This target is a cold shock domain-containing protein from Actinocrinis, and the sequence used may be a single domain of it. Cold shock domains are small β-barrels, best known for binding single-stranded nucleic acids through exposed aromatic residues.

The target sequence: MSTTGTVKWFNGSKHYGFIAPDGGGRDVFVHRSALRHSGLAELQDGARVSFDLTQDAEHAFAANLVLLEAQADTKAPAETEAQAETGAHANV

The site joins three kinds of surface. Its strands present aromatic residues (W9, Y16, F18, F29, F61) along with H31 and H59. A short helix adds the basic residues R32 and R36, and loops contribute K14 and R26 as well as the acidic D56 and E58.

The binder is a 93-residue helical minibinder. Everything reported here is computed: a structure prediction model's interface score, not a laboratory assay, decides whether each candidate counts as better or worse, and the structures are modelled too.

The starting binder sequence: SNEEKALKEVIRELLKLLKKPPYNKDSIRRVLRKHRKRLEKFDKDDVAEIILSAIASVFQKNGLSREQFEKAADIIDDVIEEIFKEIKKEKKN

In the starting model, helix 3 of the binder covers the center of the site. L52, S53 and A56 meet the target's aromatics, while D45 and D46 form salt bridges with R32 and R36. Helix 4 adds R66 against W9, F69 against Y16 and F29, and D74 in a salt bridge with K14. Helix 1 reaches the edge through E4. Each candidate below is compared with the working design, the best so far.

### Candidate 1: positions 52 and 74

The edits are L to F at position 52 and D to S at position 74. In the working design, L52 packs against the target's F29, and D74 pairs with K14.

As for this pair, the binder is predicted to end up binding worse, and the working design stays. The model settles on no reliable arrangement, so new contacts can't be read. Serine has no charge to offer K14, which may contribute, but the two edits can't be separated.

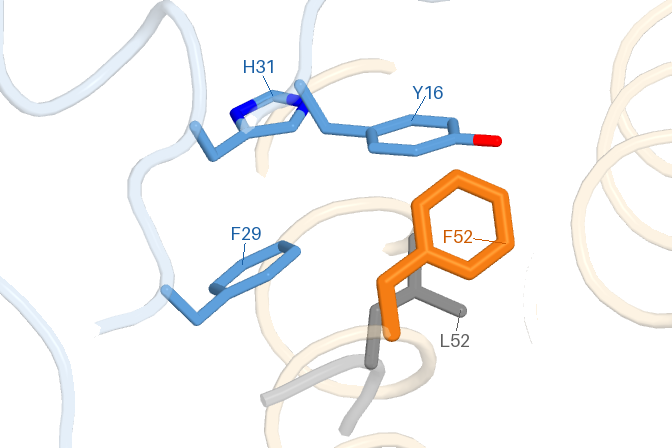
L to F at position 52 near the target's Y16, F29 and H31, with the old side chain in gray, the new one in orange and target residues in blue. Throughout, dashed lines are the polar contacts of just the one model drawn; the discussion ignores those that don't recur across predictions.

### Candidate 2: positions 54 and 70

The edits are A to G at position 54, on helix 3, and E to A at position 70, on helix 4. A54 makes only light contact with the target's E58 and H59; E70 does the same with W9, N11 and Y16.

The reading here is a probable loss in affinity, and the edits are dropped. The docked arrangement is again uncertain. Glycine loosens helices, which is one possible reason, though the contacts can't confirm it.

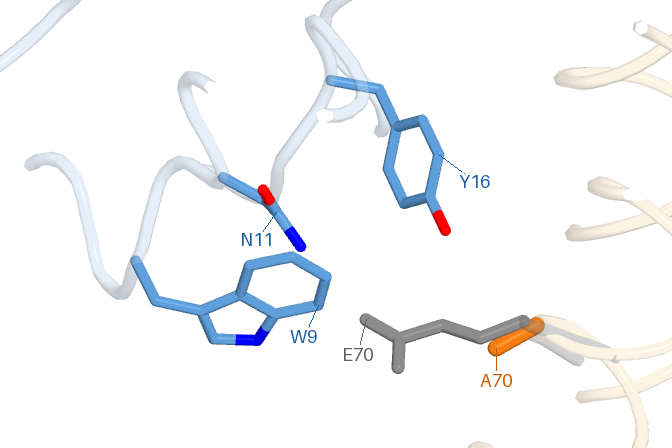
E to A at position 70, with the variant laid onto the earlier design's pose, near the target's W9, N11 and Y16.

### Candidate 3: positions 49, 66 and 74

The edits are E to D at position 49, R to K at position 66 and D to P at position 74. E49 packs against the target's H31 and hydrogen-bonds to S33, R66 lies against W9, and D74 pairs with K14.

The thing to know about this trio is that it is predicted to weaken the interaction with the target, so the working design is kept. No dependable pose emerges. Two of the edits preserve charge, but proline removes it at position 74 and fits poorly within a helix, a plausible though unisolated cause.

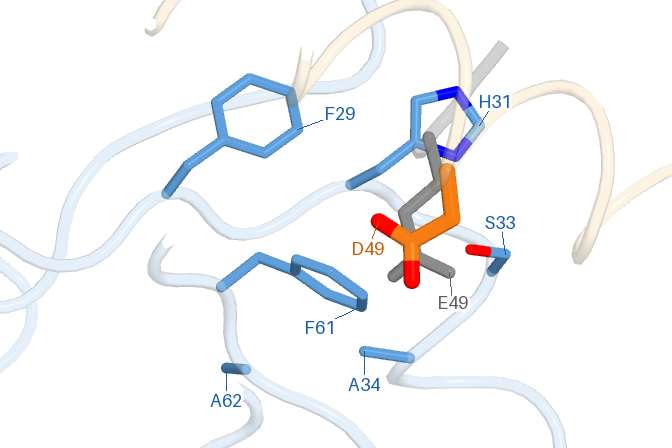
E to D at position 49, near the target's F29, H31, S33, A34, F61 and A62.

### Candidate 4: position 4

The single edit is E to I at position 4, on helix 1. E4 packs against the target's H59 but sits close to D56, another negative charge.

In this variant, predicted recognition of the target is improved over the running best, and I4 is carried forward. Isoleucine still packs against H59. The likely reason is that the edit removes a repulsion between acids while keeping the contact. Elsewhere, E70 gains a hydrogen bond to N11 and D45 gains one from its backbone to S33, while S57 loses its contacts with H59 and A60.

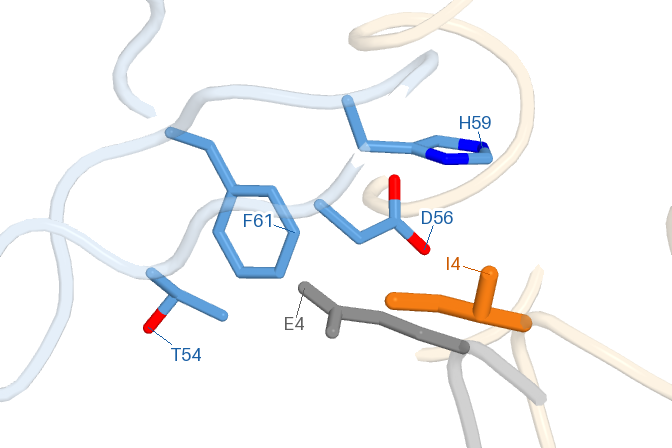
E to I at position 4, near the target's T54, D56, H59 and F61.

### Candidate 5: positions 4, 69 and 70

The edits are I to S at position 4, F to Y at position 69 and E to D at position 70. I4 packs against the target's H59; F69 packs against Y16, F18 and F29; E70 touches W9 and Y16 and hydrogen-bonds to N11.

The variant shows poorer predicted binding and is set aside. S4 hardly reaches H59, Y69 loses F18, and D70 exchanges its N11 bond for one to Y16. Smaller or more polar side chains probably cover this surface less well, but no single edit can be blamed.

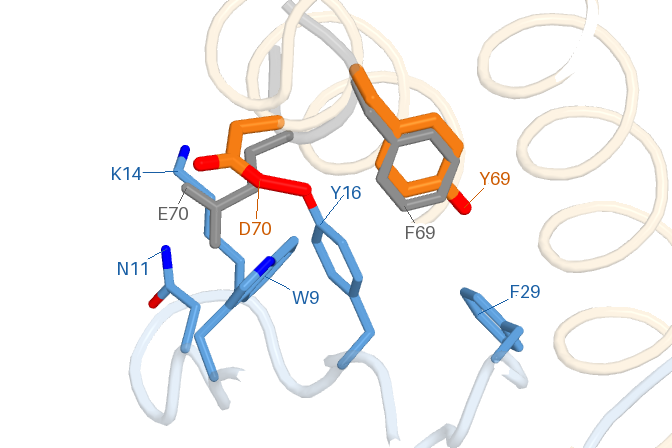
F to Y at position 69 and E to D at position 70, with the old binder laid onto the new pose, near the target's W9, N11, K14, Y16 and F29.

### Candidate 6: positions 54 and 69

The edits are A to V at position 54 and F to W at position 69. A54 packs against the target's H59, and F69 against Y16, F18 and F29.

As for this pair, the binder is expected to end up binding worse, and the working design stands. Both new residues keep their predecessors' contacts, and S57 even regains H59 and A60. However, E70 loses N11 and Y16, and A73 loses Y16. The added bulk may disturb these neighbors.

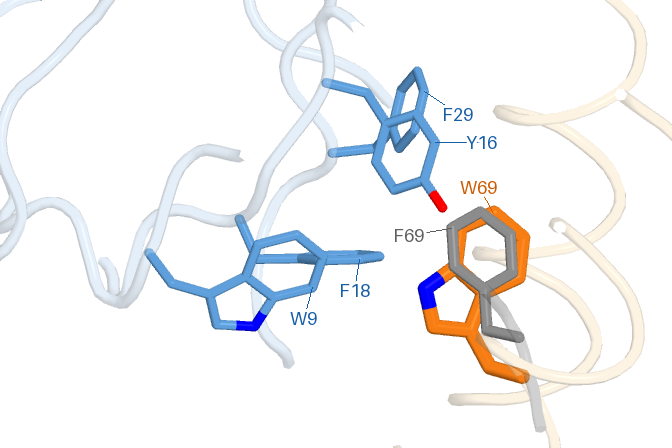
F to W at position 69, near the target's W9, Y16, F18 and F29.

### Candidate 7: position 17

The single edit is L to K at position 17, on helix 1, where the leucine has no steady contact with the target.

The reading is probably no real difference in affinity, and the edit is not adopted. K17 has no steady contact either, which fits a position away from the interface.

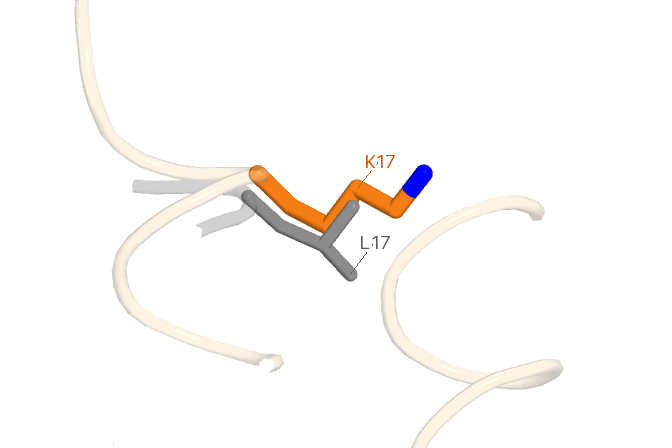
L to K at position 17, with no target residue close enough to be drawn.

### Candidate 8: positions 44 and 45

The edits are K to Q at position 44 and D to I at position 45, both on helix 3. K44 lies close to the target's R32, a like charge. D45 forms a salt bridge with R32, packs against H31 and hydrogen-bonds to S33 through its backbone.

The thing to know about this pair is that it is predicted to weaken the interaction with the target; neither edit is kept. Q44 relieves the like-charge approach, but I45 retains only packing against S33. Losing the acid that faces R32 is the likeliest cost.

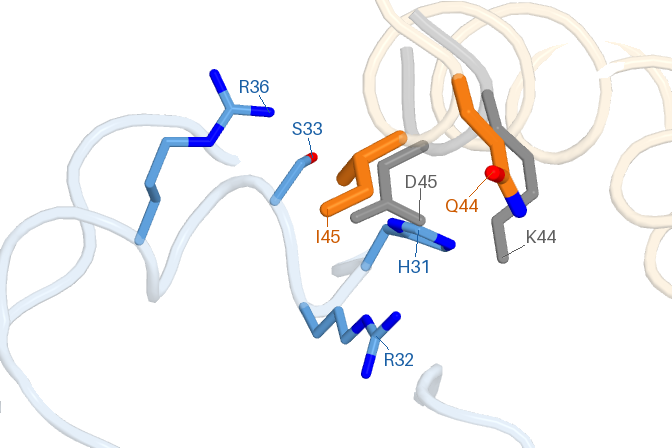
K to Q at position 44 and D to I at position 45, near the target's H31, R32, S33 and R36.

### Candidate 9: positions 11, 14 and 61

The edits are I to V at position 11, L to V at position 14 and K to R at position 61. I11 only grazes the target's H59, L14 has no steady contact, and K61 lightly touches R26.

In this variant, predicted recognition of the target is far better than in the running best, and all three edits are carried forward. R61 now packs against R26, I4 reaches F61 and L52 reaches Y16, while A54 loses H59. These modest changes don't fully explain so large a gain, and the edits were not tested apart.

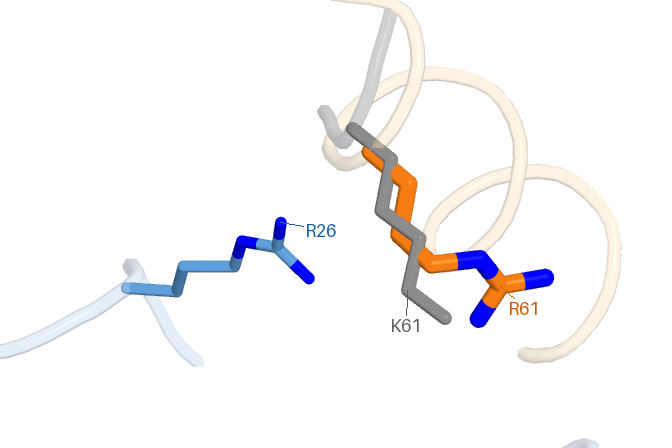
K to R at position 61, near the target's R26.

### Candidate 10: positions 3 and 48

The edits are E to I at position 3, which has no steady contact, and A to S at position 48, where alanine lightly touches the target's H31.

The variant shows better predicted binding, and both edits join the working design. S48 packs against H31 and hydrogen-bonds to it, I50 gains F61, and E70 forms a salt bridge with K14. Serine's polar group suits histidine, but the share owed to each edit is unknown.

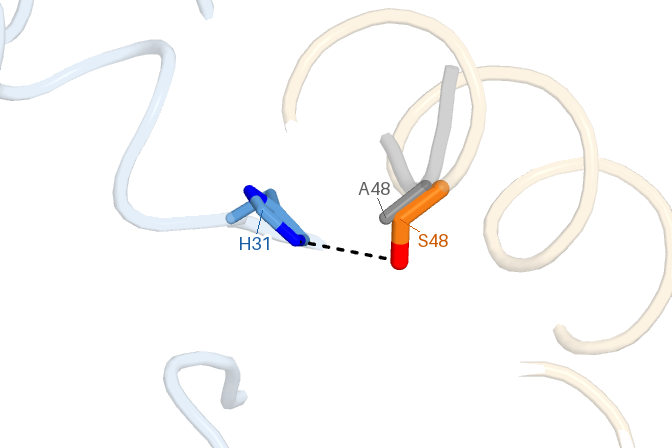
A to S at position 48, near the target's H31.

### Candidate 11: positions 46 and 73

The edits are D to Q at position 46 and A to V at position 73. D46 forms a salt bridge with the target's R36, and A73 packs against Y16.

As for this pair, the binder is predicted to end up binding far worse, so the working design is unchanged. Q46 has no steady contact, while V73 still meets Y16. Glutamine carries no charge to pair with R36, a probable part of the loss. The S48 bond to H31 and the E70 salt bridge with K14 also disappear.

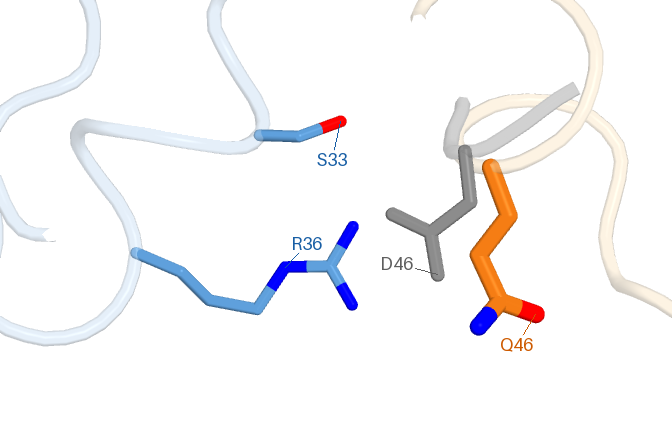
D to Q at position 46, near the target's S33 and R36.

### Candidate 12: positions 57, 61 and 70

The edits are S to G at position 57, R to H at position 61 and E to I at position 70. S57 lightly touches the target's R26, E58, H59 and A60; R61 sits near the like-charged R26; E70 bonds to N11, pairs with K14 and packs against Y16.

The reading is a probable loss in affinity, and the edits are dropped. I70 packs against W9 and K14 but can't replace the polar contacts, which may matter most here. G57 keeps only a light touch on R26, and H61 has no steady contact.

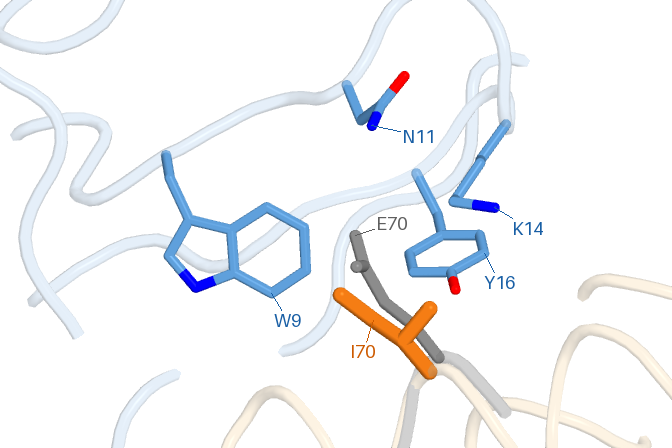
E to I at position 70, near the target's W9, N11, K14 and Y16.

### Candidate 13: positions 8 and 48

The edits are K to R at position 8 and S to A at position 48. K8 barely meets the target's E58; S48 packs against H31 and hydrogen-bonds to it.

The thing to know about this pair is that it is predicted to leave the interaction with the target much as it was, and the working design stays. R8 forms salt bridges with D56 and E58, while A48 keeps the packing but loses the hydrogen bond. Gain and loss may offset each other.

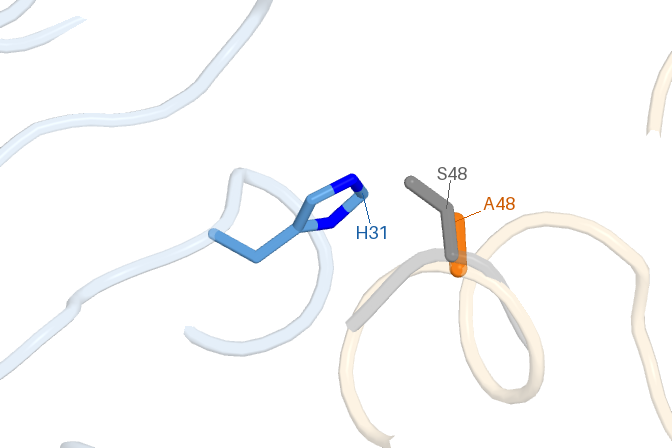
S to A at position 48, near the target's H31.

### Candidate 14: position 52

The single edit is L to P at position 52, on helix 3, where leucine packs against the target's Y16 and F29.

In this variant, predicted recognition of the target is far poorer than in the running best, and L52 is retained. P52 keeps F29 but loses Y16, and nearby D45, S48 and I50 lose contacts with H31 and H59. Proline disrupts helices, which probably explains losses spread along this one.

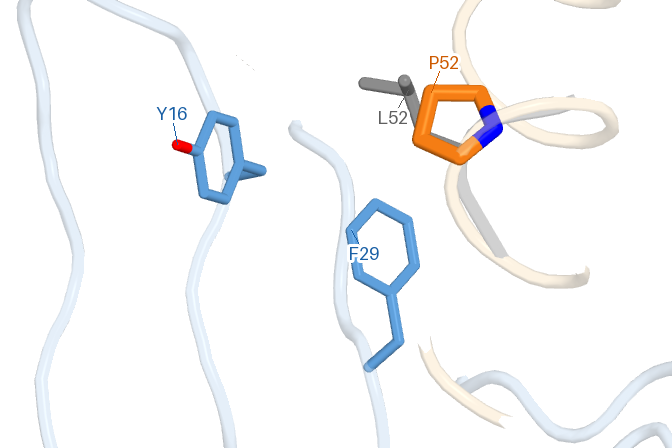
L to P at position 52, near the target's Y16 and F29.

### Candidate 15: positions 8, 48 and 57

The edits are K to R at position 8, S to A at position 48 and S to V at position 57. K8 lightly touches the target's E58, S48 bonds to H31, and S57 grazes R26, E58, H59 and A60.

The variant shows essentially unchanged predicted binding, and nothing is adopted. V57 packs against H59 and A60, while A48 again loses its hydrogen bond. The added nonpolar contact may compensate.

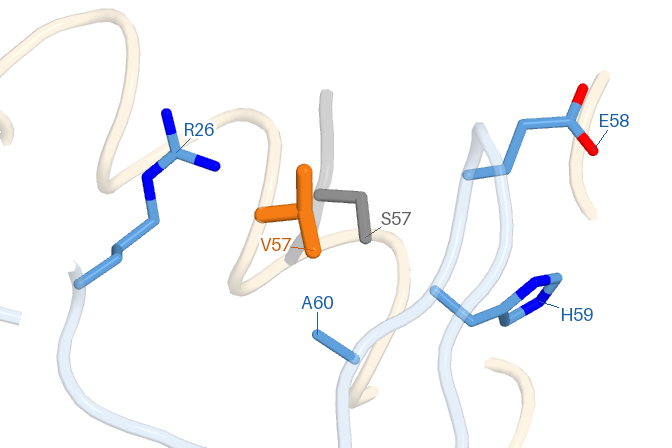
S to V at position 57, near the target's R26, E58, H59 and A60.

### Candidate 16: positions 53, 54 and 70

The edits are S to A at position 53, A to S at position 54 and E to Y at position 70. S53 packs against the target's F29 and F61, A54 grazes E58 and H59, and E70 bonds to N11, pairs with K14 and packs against Y16.

As for this trio, the binder is modelled as binding far worse, and the working design holds. A53 keeps its contacts and S54 gains a hydrogen bond to H59. Y70 packs against W9, K14 and Y16 but lacks the charge that paired with K14, a likely contributor.

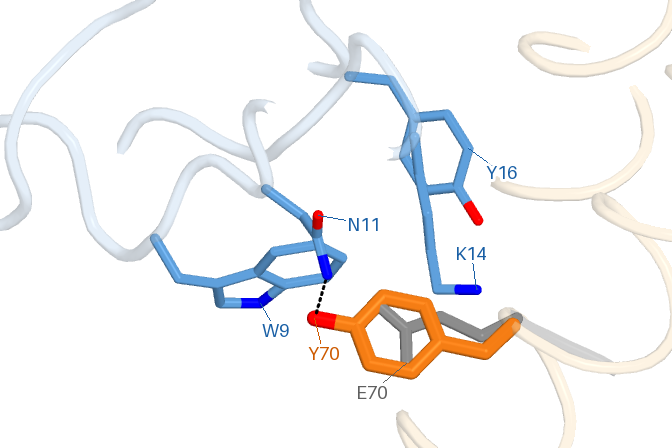
E to Y at position 70, near the target's W9, N11, K14 and Y16.

### Candidate 17: positions 56, 69 and 70

The edits are A to L at position 56, F to Y at position 69 and E to N at position 70. A56 packs against the target's F18 and F29; F69 against Y16, F18 and F29; E70 has the contacts described for the previous candidate.

The reading is probably a large loss in affinity, and none of the edits is kept. L56 holds its contacts, but Y69 retains only Y16, and N70 has just a hydrogen bond to Y16. Lost aromatic packing and lost charge both plausibly contribute.

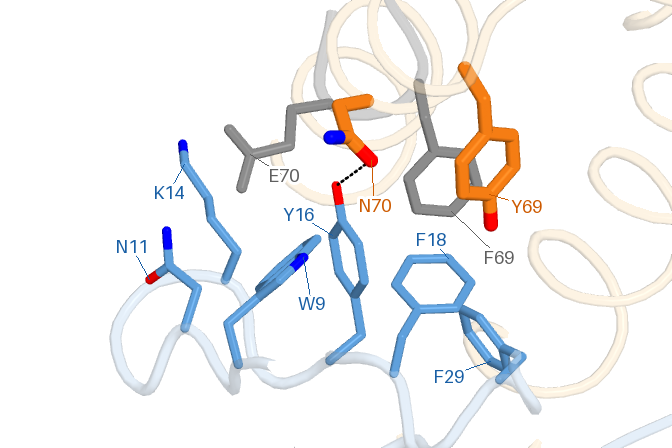
F to Y at position 69 and E to N at position 70, near the target's W9, N11, K14, Y16, F18 and F29.

### Candidate 18: positions 46, 49 and 66

The edits are D to Q at position 46, E to M at position 49 and R to Q at position 66. D46 pairs with the target's R36, E49 packs against H31, S33 and F61, and R66 lies against W9.

The thing to know about this trio is that it is predicted to weaken the interaction with the target severely, so the working design remains. Q46 again has no steady contact, M49 loses S33, and Q66 stays on W9 with an added hydrogen bond. The missing charge opposite R36 is the clearest deficit.

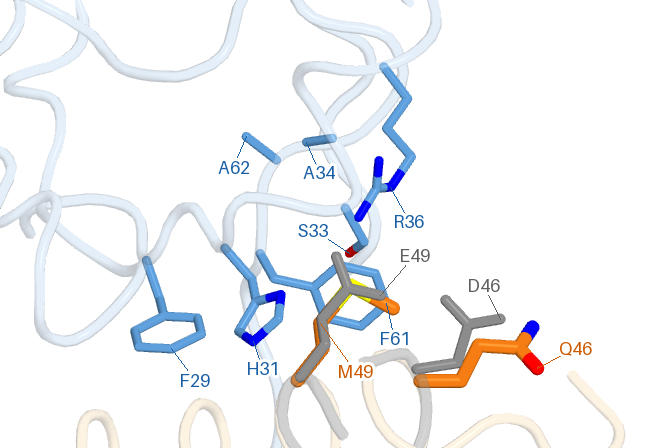
D to Q at position 46 and E to M at position 49, near the target's F29, H31, S33, A34, R36, F61 and A62.

### The final design and what the target wants

The overall best is candidate 10, predicted to be far better than the start. It carries I3, I4, V11, V14, S48 and R61.

The final binder sequence: SNIIKALKEVVREVLKLLKKPPYNKDSIRRVLRKHRKRLEKFDKDDVSEIILSAIASVFQRNGLSREQFEKAADIIDDVIEEIFKEIKKEKKN

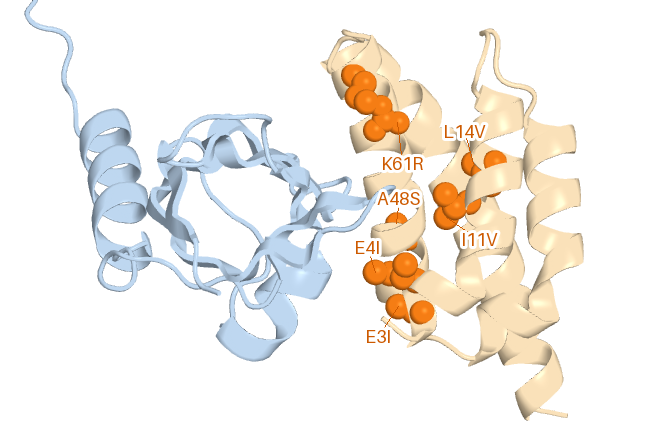
The whole final complex, with the target in pale blue, the binder in pale orange and the side chains that differ from the start as orange spheres.

The predictions favor a binder whose helix 3 sets small and nonpolar residues against the target's aromatic strands. L52 is the best-supported position: proline alone there is predicted to be very costly, and phenylalanine also fared worse, though alongside another edit. On helix 4, F69 covers Y16, F18 and F29, and neither tyrosine nor tryptophan appeared in a candidate that improved.

Around this center, the target's basic residues favor acids. D45 faces R32, D46 faces R36, and E70 and D74 face K14. Every candidate that removed one of these charges scored worse, but always with other edits present, so the individual costs remain uncertain. E70 also reaches N11, and even aspartate there came with a loss.

At the edge, near D56 and H59, a nonpolar residue is favored over an acid at position 4, the clearest single gain. Position 48 seems to tolerate serine or alanine, and position 57 accepts valine, at least in the combinations tried. Above all, the predictions advise against proline within helix 3, and against giving up the acids that face R32, R36 and K14.